# Shaping a minibinder for a Micromonospora acetyltransferase

The target is a GCN5-related N-acetyltransferase from Micromonospora, or possibly one domain of it. The site is a mostly helical surface bordered by loops.

Target sequence: MASISTNVTVRQATPDDAGRLIGVLAETFLHDPVADWLIPDHDDRRFISYRYFTHIVGHGLQYGHVDMAADGSAAAIWYPRPEPSPAVAADHRVGVREATGTYAPKFVLIETMLESHHPPEVHHYLAYAAVSPGHQGRGTGTALLSNHHQQIDPLGMPAYVHATSTRNRDLYLRLGYLPGPSMVLPDGGPKIWRMWRAPLGITIPASFFTPHLSDR

Starting binder, 66 residues in two helices: ETYDELLALMRKMLPTDMESLGEDLRQAEEAGDEALAAYIRRQMAKGRAVFAEAIGYVEEEKRAAQ

In silico complex, binder last:
């Protein structure tokens, strides 16, 4: 049997990629435990997810750094933190309100909670990441995120992510992210892990992010 | 209505989150980890400020919609 490399070329997205970015992000979101908590109704979730990620992709292309697999199978949206201007958050909030309609309360709540737990230090924040279901388990997520890590490590820039599932948490662990205290969404909502990655060759004391190491 | 639901959730979530961080703070203090305790106190203060700002924003939106 012939062995063919499945490593995917990663590149920066442009506005011409918006449709593909929206598609992969919305499709992946439908199956995320946080998405189920936000929009329990499957038909509403499908419709709202497309509108939501139309805004998210536009916002990411304008204010962030968007990476994608060249074949369109994966996307990551990164932002510098602290945010360079109040317009970043203001425009995000307006667009979320418009996109989510009657579901806006839970979106505002989760974003308020995530912001309250966000580290104040300078870092790059991975706000959204997705790999198409047909491409999962093939190293695509690793290639996508490692591409960005290789760019920021020489700058001494740490990375931060909120992991929304154990699958994603385990991917981030393999990429050198360390868990801090998790948080639990109210009303039966899922757990979310705060995870921090030091630049290559720099050690951050575990006590800053992992008060007790119960998950060895 | 929608605004009232959001305000109720925010007012419920903040004390829940502060209680959770307070437990983490107690554990850090018991362990003598001064750096971690200081970090958790900053996170608690940030959380209060973020929620106060968000609640204020929602209250303004509610008034404008009436």
């Amino acid at each position: 049997m012939a062995s063919i490399s499945t490593n995917v070329t990663v590149r920066q997205a442009t506005p011409d990629d918006a449709g593909r970015l929206i598609g992969v992000l919305a499709e992946t979101f439908l199956h995320d435990p946080v998405a189920d908590w936000l929009i329990p109704d499957h038909d509403d979730r499908r419709f709202i997810s497309y509108r939501y990620f139309t805004h998210i992709v536009g916002h990411g292309l304008q204010y962030g750094h968007v990476d994608m697999a060249a074949d369109g199978s994966a996307a990551a949206i990164w932002y510098p933190r602290p945010e360079p201007s109040p317009a970043v958050a203001a425009d995000h909030r307006v667009g979320v309100r418009e996109a989510t309609g009657t579901y806006a309360p839970k979106f505002v709540l989760i974003e308020t909670m995530l912001e309250s737990h966000h580290p104040p230090e300078v870092h790059h924040y991975l706000a959204y990441a997705a790999v198409s279901p047909g491409h999962q388990g093939r190293g695509t997520g690793t290639a996508l995120l490692s591409n960005h890590h290789q760019q920021i490590d020489p700058l001494g820039m740490p990375a931060y992510v909120h992991a929304t599932s154990t699958r994603n948490r385990d991917l981030y662990l393999r990429l050198g992210y360390l868990p801090g205290p998790s948080m639990v969404l109210p009303d039966g909502g899922p757990k979310i892990w705060r995870m921090w990655r030091a630049p290559l060759g720099i050690t951050i004391p575990a006590s800053f992010f992992t008060p007790h190491l119960s998950d060895r | 209505e929608t605004y009232d639901e959001l305000l109720a959730l925010m007012r419920k979530m903040l004390p829940t989150d502060m209680e959770s961080l307070g437990e983490d703070l107690r554990q850090a203090e018991e362990a003598g980890d001064e750096a971690l305790a200081a970090y958790i106190r900053r996170q608690m203060a940030k959380g209060r400020a973020v929620f106060a700002e968000a609640i204020g924003y929602v209250e303004e939106e509610k008034r404008a919609a009436q």

All complexes here are models, and every binding outcome is computed rather than measured. Mutations are always in the binder, and residues numbered above 66 belong to the target. Each round builds on the current lead, the best design so far.

## The central helix of the site

Round 1. Glu19 has no steady target contact, while Val50 rests against target Thr112, Glu115 and Ser116. Is the variant with Glu19 to Lys and Val50 to Glu a weaker or stronger partner?

Prediction: Weaker, it appears, so the starting design stays. The variant cannot be placed reliably on the target, leaving the cause open.

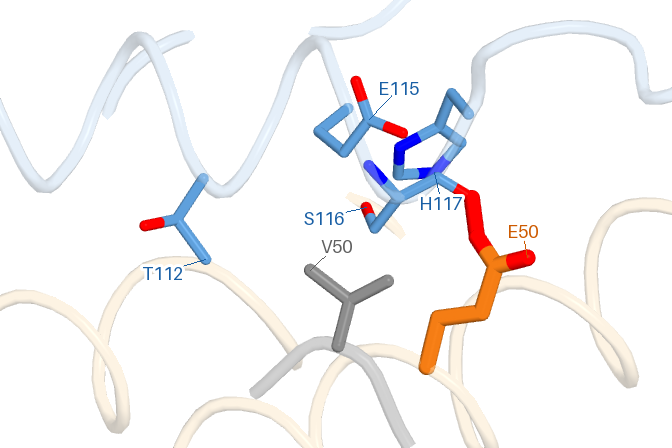
Val50 to Glu, old side chain gray and new orange, with target Thr112, Glu115 and Ser116 in blue. Here and below, any dashes link polar atoms that lie close in one sampled model; only those that persist from model to model count as bonds in the text.

Round 2. Lys12 makes no lasting contact, and Phe51 lies against target Thr112 and Ser116. What consequence do Lys12 to Ala and Phe51 to Glu have for binding?

Prediction: Binding becomes weaker, and the pair is dropped. No dependable pose emerges. Burying a charge in place of a ring may be costly, though neither mutation is tested alone.

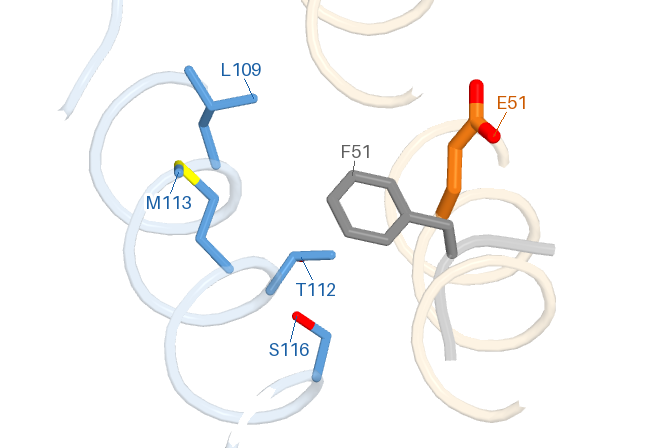
Phe51 to Glu beside target Leu109, Thr112, Met113 and Ser116.

Round 3. The methyl group of Ala54 meets target Thr112. Is binding lower or higher after Ala54 to Gly?

Prediction: Far higher, making this the current lead. Gly54 only grazes Val108 and Thr112. Elsewhere, Glu1 gains a salt bridge to Lys106, Leu6 reaches the same lysine and Met10 meets Thr112, while Gln43 loses its hydrogen bond to the Ser116 backbone. Glycine usually destabilizes a helix, but removing the methyl probably lets the binder settle better against the target.

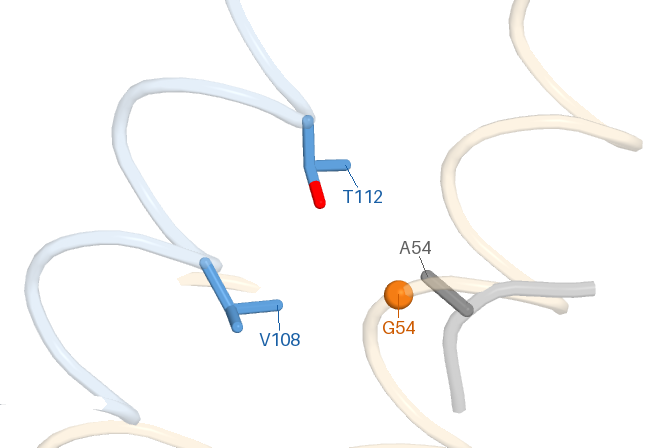
Ala54 to Gly opposite target Val108 and Thr112.

## The flanks of the site

Round 4. Phe51 contacts target Thr112 and Ser116, and Glu61 forms a salt bridge with Arg97. Do Phe51 to Glu and Glu61 to Phe make a weaker or stronger partner?

Prediction: Much weaker, it appears, and neither is kept. There is no trustworthy pose to inspect. Both the new charge at 51 and the removal of Arg97's acidic partner could contribute.

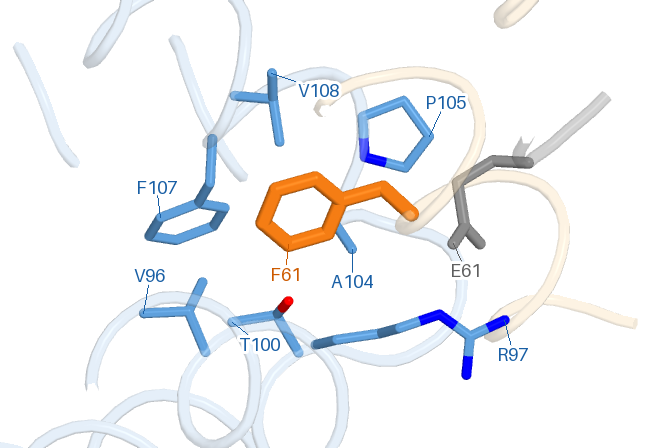
Glu61 to Phe, laid onto the earlier design's pose, near target Arg97, Thr100 and Ala104.

Round 5. Ala31 has no steady partner, while Tyr57 leans on target Arg93 and Val108. What do Ala31 to Arg and Tyr57 to Trp do to binding?

Prediction: Binding becomes stronger, and both are carried forward. Trp57 keeps the tyrosine's contacts and adds Arg97 and Ala104, while Arg31 brushes His212 and Asp215. The broader ring plausibly covers more nonpolar surface, including the arginine stems, but its share of the gain is not isolated.

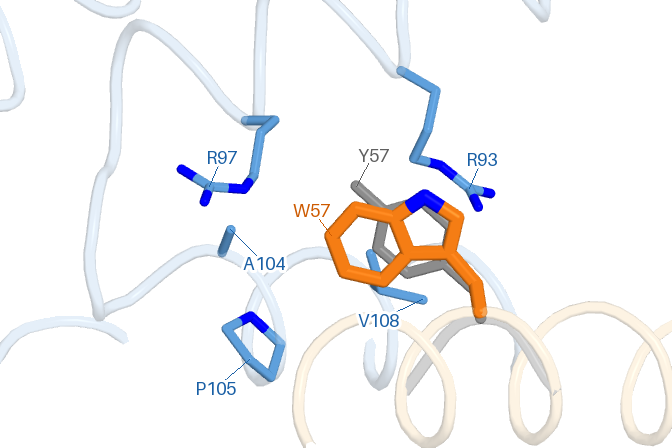
Tyr57 to Trp among target Arg93, Arg97, Ala104 and Val108.

Round 6. Asp17 hydrogen-bonds to target His117, and Gln27 skims His212. Is binding lower or higher after Asp17 to Ser and Gln27 to Glu?

Prediction: Far lower, so the current lead stands. No reliable pose shows why. Serine may be too short to reach His117, or the added charge at 27 may be unwelcome.

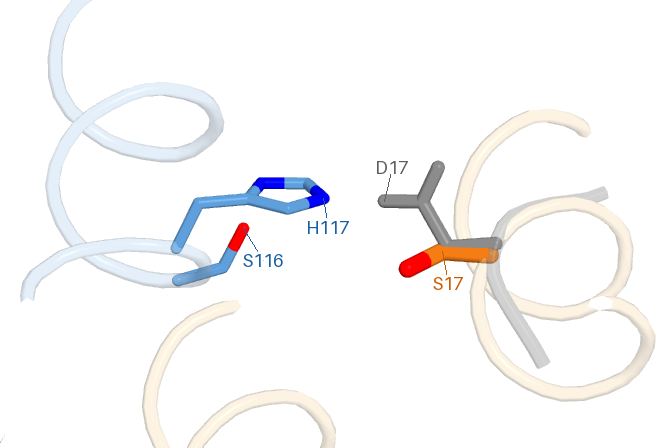
Asp17 to Ser near target Ser116 and His117.

## The patch around target Pro105 and Leu109

Round 7. Leu6 sits against target Pro105 and Lys106, and Met10 against Leu109 and Thr112. Is the variant with Leu6 to Phe and Met10 to Phe a weaker or stronger partner?

Prediction: Much weaker, it appears, and it is set aside. The rings keep those contacts and Phe10 adds Val108, but the Glu1 salt bridge to Lys106 disappears and Leu9 leaves Asp187. The combined bulk may displace the first helix.

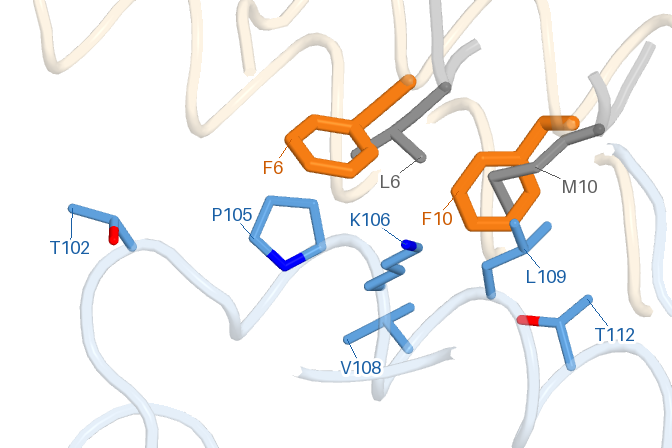
Leu6 to Phe and Met10 to Phe with target Pro105, Lys106, Val108, Leu109 and Thr112.

Round 8. Leu6 touches target Pro105 and Lys106, while Gly56 has no steady contact. What consequence do Leu6 to Ile and Gly56 to Ala have for binding?

Prediction: Binding becomes stronger, and this is now the current lead. Ile6 adds Leu109 to its neighbors, and Glu53 gains a salt bridge with Arg93. Isoleucine may fit the patch better, and Ala56, still off the interface, may steady its helix. Either could explain the gain.

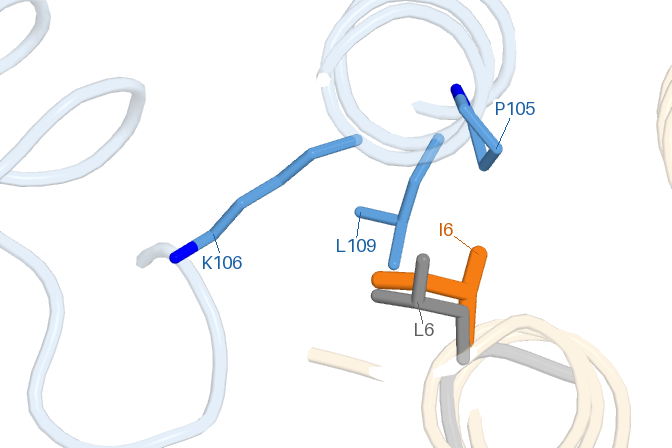
Leu6 to Ile beside target Pro105, Lys106 and Leu109.

## The face of the binder's second helix

Round 9. Val50 nestles against target Thr112, Glu115 and Ser116. Is binding lower or higher after Val50 to Glu alone?

Prediction: Neither; essentially the same, so valine stays. Glu50 leaves Thr112 but still touches Ser116 and the like-charged Glu115. The Glu53 salt bridge goes, while Met13 gains Pro186 and Phe51 gains Met113, perhaps compensating. The predicted loss in round 1 may therefore reflect Lys19 or the earlier background.

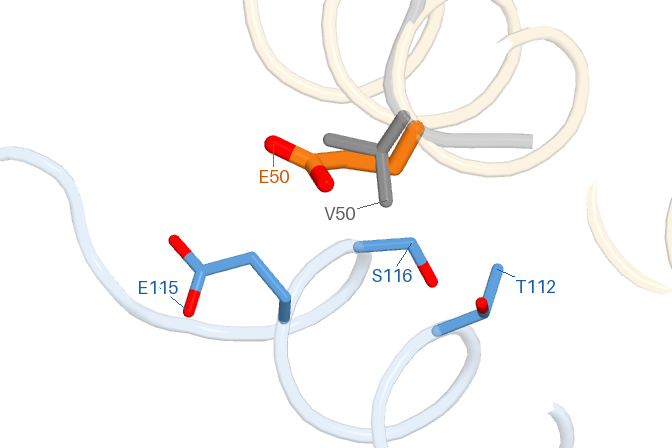
Val50 to Glu facing target Thr112, Glu115 and Ser116.

Round 10. Tyr3 rests on target Pro105, and Val50 on Thr112, Glu115 and Ser116. Do Tyr3 to Arg and Val50 to Ala make a weaker or stronger partner?

Prediction: Much weaker, it appears, and both are discarded. Arg3 still meets Pro105, but Ala50 misses Thr112, Glu1 loses Lys106 and Leu9 loses Leu109. Since Glu50 gives up Thr112 at little predicted cost, arginine disturbing the first helix is a plausible, unproven cause.

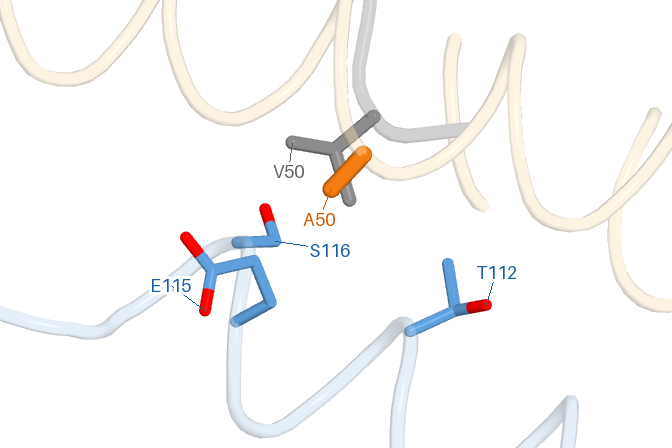
Val50 to Ala with target Thr112, Glu115 and Ser116.

Round 11. Leu21 has no regular contact, while Val50 still meets target Thr112, Glu115 and Ser116. How do Leu21 to Lys and Val50 to Gly affect binding?

Prediction: Binding becomes weaker, and the current lead remains. Lys21 brushes Ser116 and His117, and Gly50 scarcely reaches Thr112. Tyr39 loses its Glu121 hydrogen bond and Ser207 contact, and Val58 parts from Val108. Glycine here may sacrifice packing and helix stability, though the lysine could also matter.

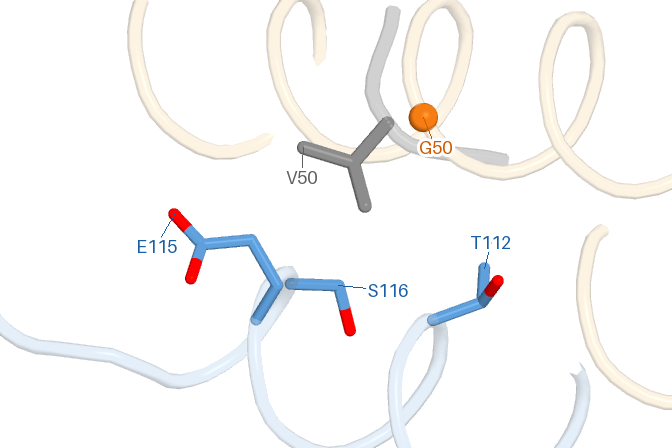
Val50 to Gly opposite target Thr112, Glu115 and Ser116.

Round 12. Phe51 covers target Thr112 and Ser116, and Val58 contacts Pro105 and Val108. Is binding lower or higher after Phe51 to His and Val58 to Leu?

Prediction: Far lower, and neither is adopted. His51 retains only Thr112. Leu58 keeps valine's partners, but neighboring Trp57 loses Ala104, hinting that the longer side chain crowds this end.

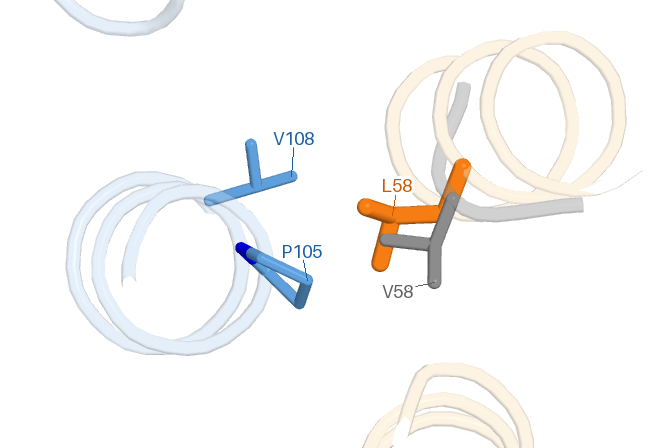
Val58 to Leu beside target Pro105 and Val108.

Round 13. Phe51 lies on target Thr112 and Ser116, and Glu53 pairs with Arg93. Is the variant with Phe51 to His and Glu53 to His a weaker or stronger partner?

Prediction: Apparently neither, so the current lead holds. His51 again touches only Thr112, His53 has no steady contact, and Lys46 loses its salt bridge to Glu115. Both salt bridges seem dispensable here. Histidine at 51 looks tolerable, which casts suspicion on Leu58 in round 12.

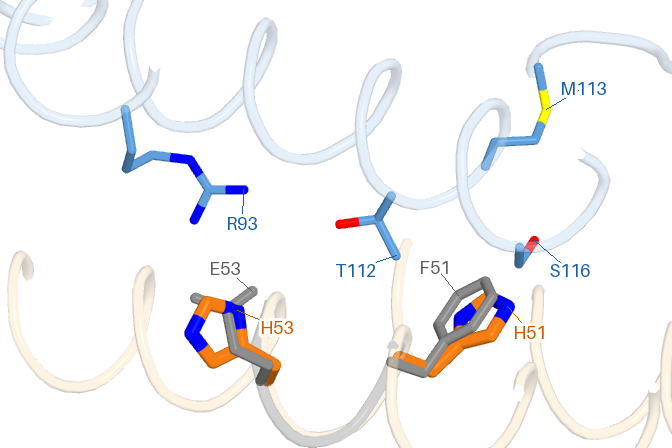
Phe51 to His and Glu53 to His with target Arg93, Thr112, Met113 and Ser116.

## The rim near target Glu121 and His212

Round 14. Leu21 lacks a steady partner, while Asp24 touches target Thr210 and hydrogen-bonds to the backbone and side chain of His212. What consequence do Leu21 to His and Asp24 to Asn have for binding?

Prediction: Essentially none, and the pair is not retained. His21 makes no lasting contact and Asn24 keeps only Thr210, suggesting that the His212 bonds add little, perhaps because water can replace them.

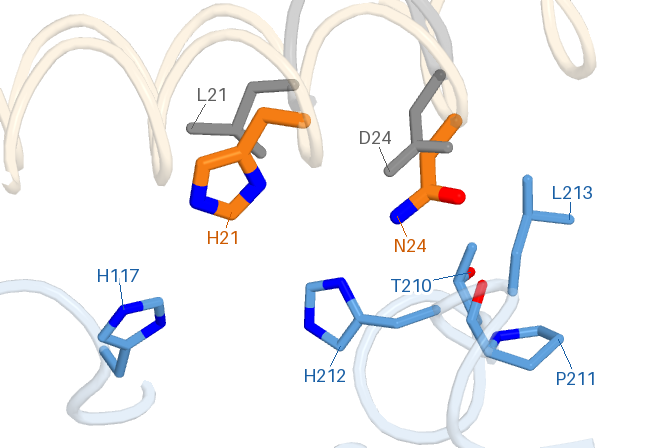
Asp24 to Asn and Leu21 to His near target His117, Thr210 and His212.

Round 15. Asp17 now only skims target Ser116 and His117. Tyr39 lies against Pro120, Glu121 and Ser207, hydrogen-bonding to Glu121. Is binding lower or higher after Asp17 to Asn and Tyr39 to Gly?

Prediction: Neither; about the same, leaving the current lead in place. Gly39 loses the tyrosine's contacts, while Asn17 hydrogen-bonds to Ser116 and rests on His117, and Gln43 regains its bond to the Ser116 backbone. Gains may offset losses, or both may be small.

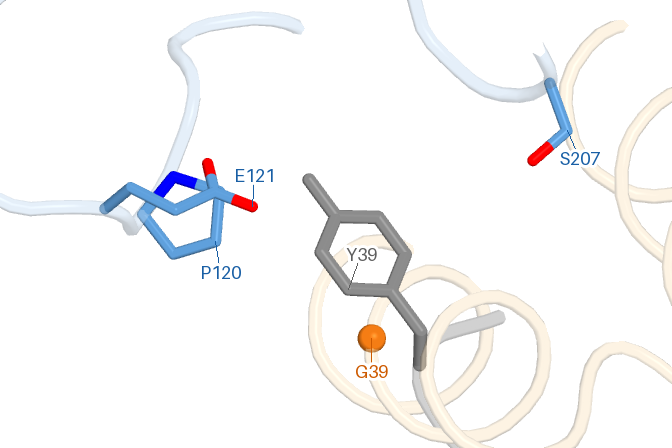
Tyr39 to Gly with target Pro120, Glu121 and Ser207.

## The whole interface

The best design comes from round 8 and is predicted to bind far better than the start. It carries Leu6 to Ile, Ala31 to Arg, Ala54 to Gly, Gly56 to Ala and Tyr57 to Trp.

Final sequence: ETYDEILALMRKMLPTDMESLGEDLRQAEERGDEALAAYIRRQMAKGRAVFAEGIAWVEEEKRAAQ

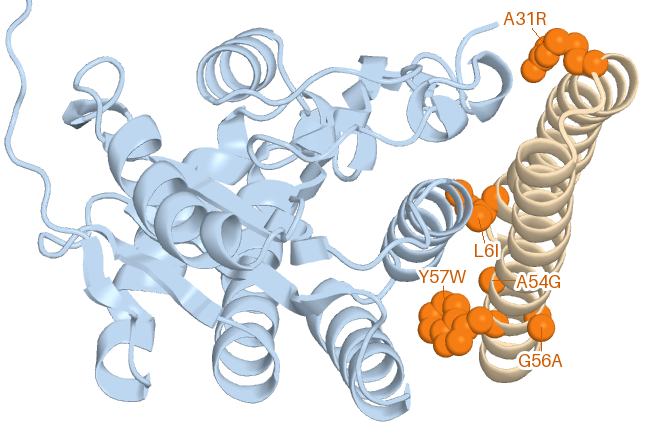
The final complex, target pale blue and binder pale orange, with side chains that differ from the start as orange spheres.

The predictions favor a close, largely nonpolar fit along the target helix from Pro105 to Ser116. Glycine at binder position 54 is the clearest preference. Paired mutations suggest aliphatic side chains at 6 and 10, tyrosine at 3, a ring at 51, compact valine at 58 and a broad aromatic at 57, with Glu61 nearby to pair with target Arg97. Position 50 accepts valine or, in the final background, glutamate, and 17 appears to accept aspartate or asparagine. Polar contacts from 24, 39 and 53 seem more negotiable.

The changes to avoid, each seen only alongside another mutation, are phenylalanines at 6 and 10, arginine at 3, serine at 17, alanine or glycine at 50, glutamate at 51 and leucine at 58.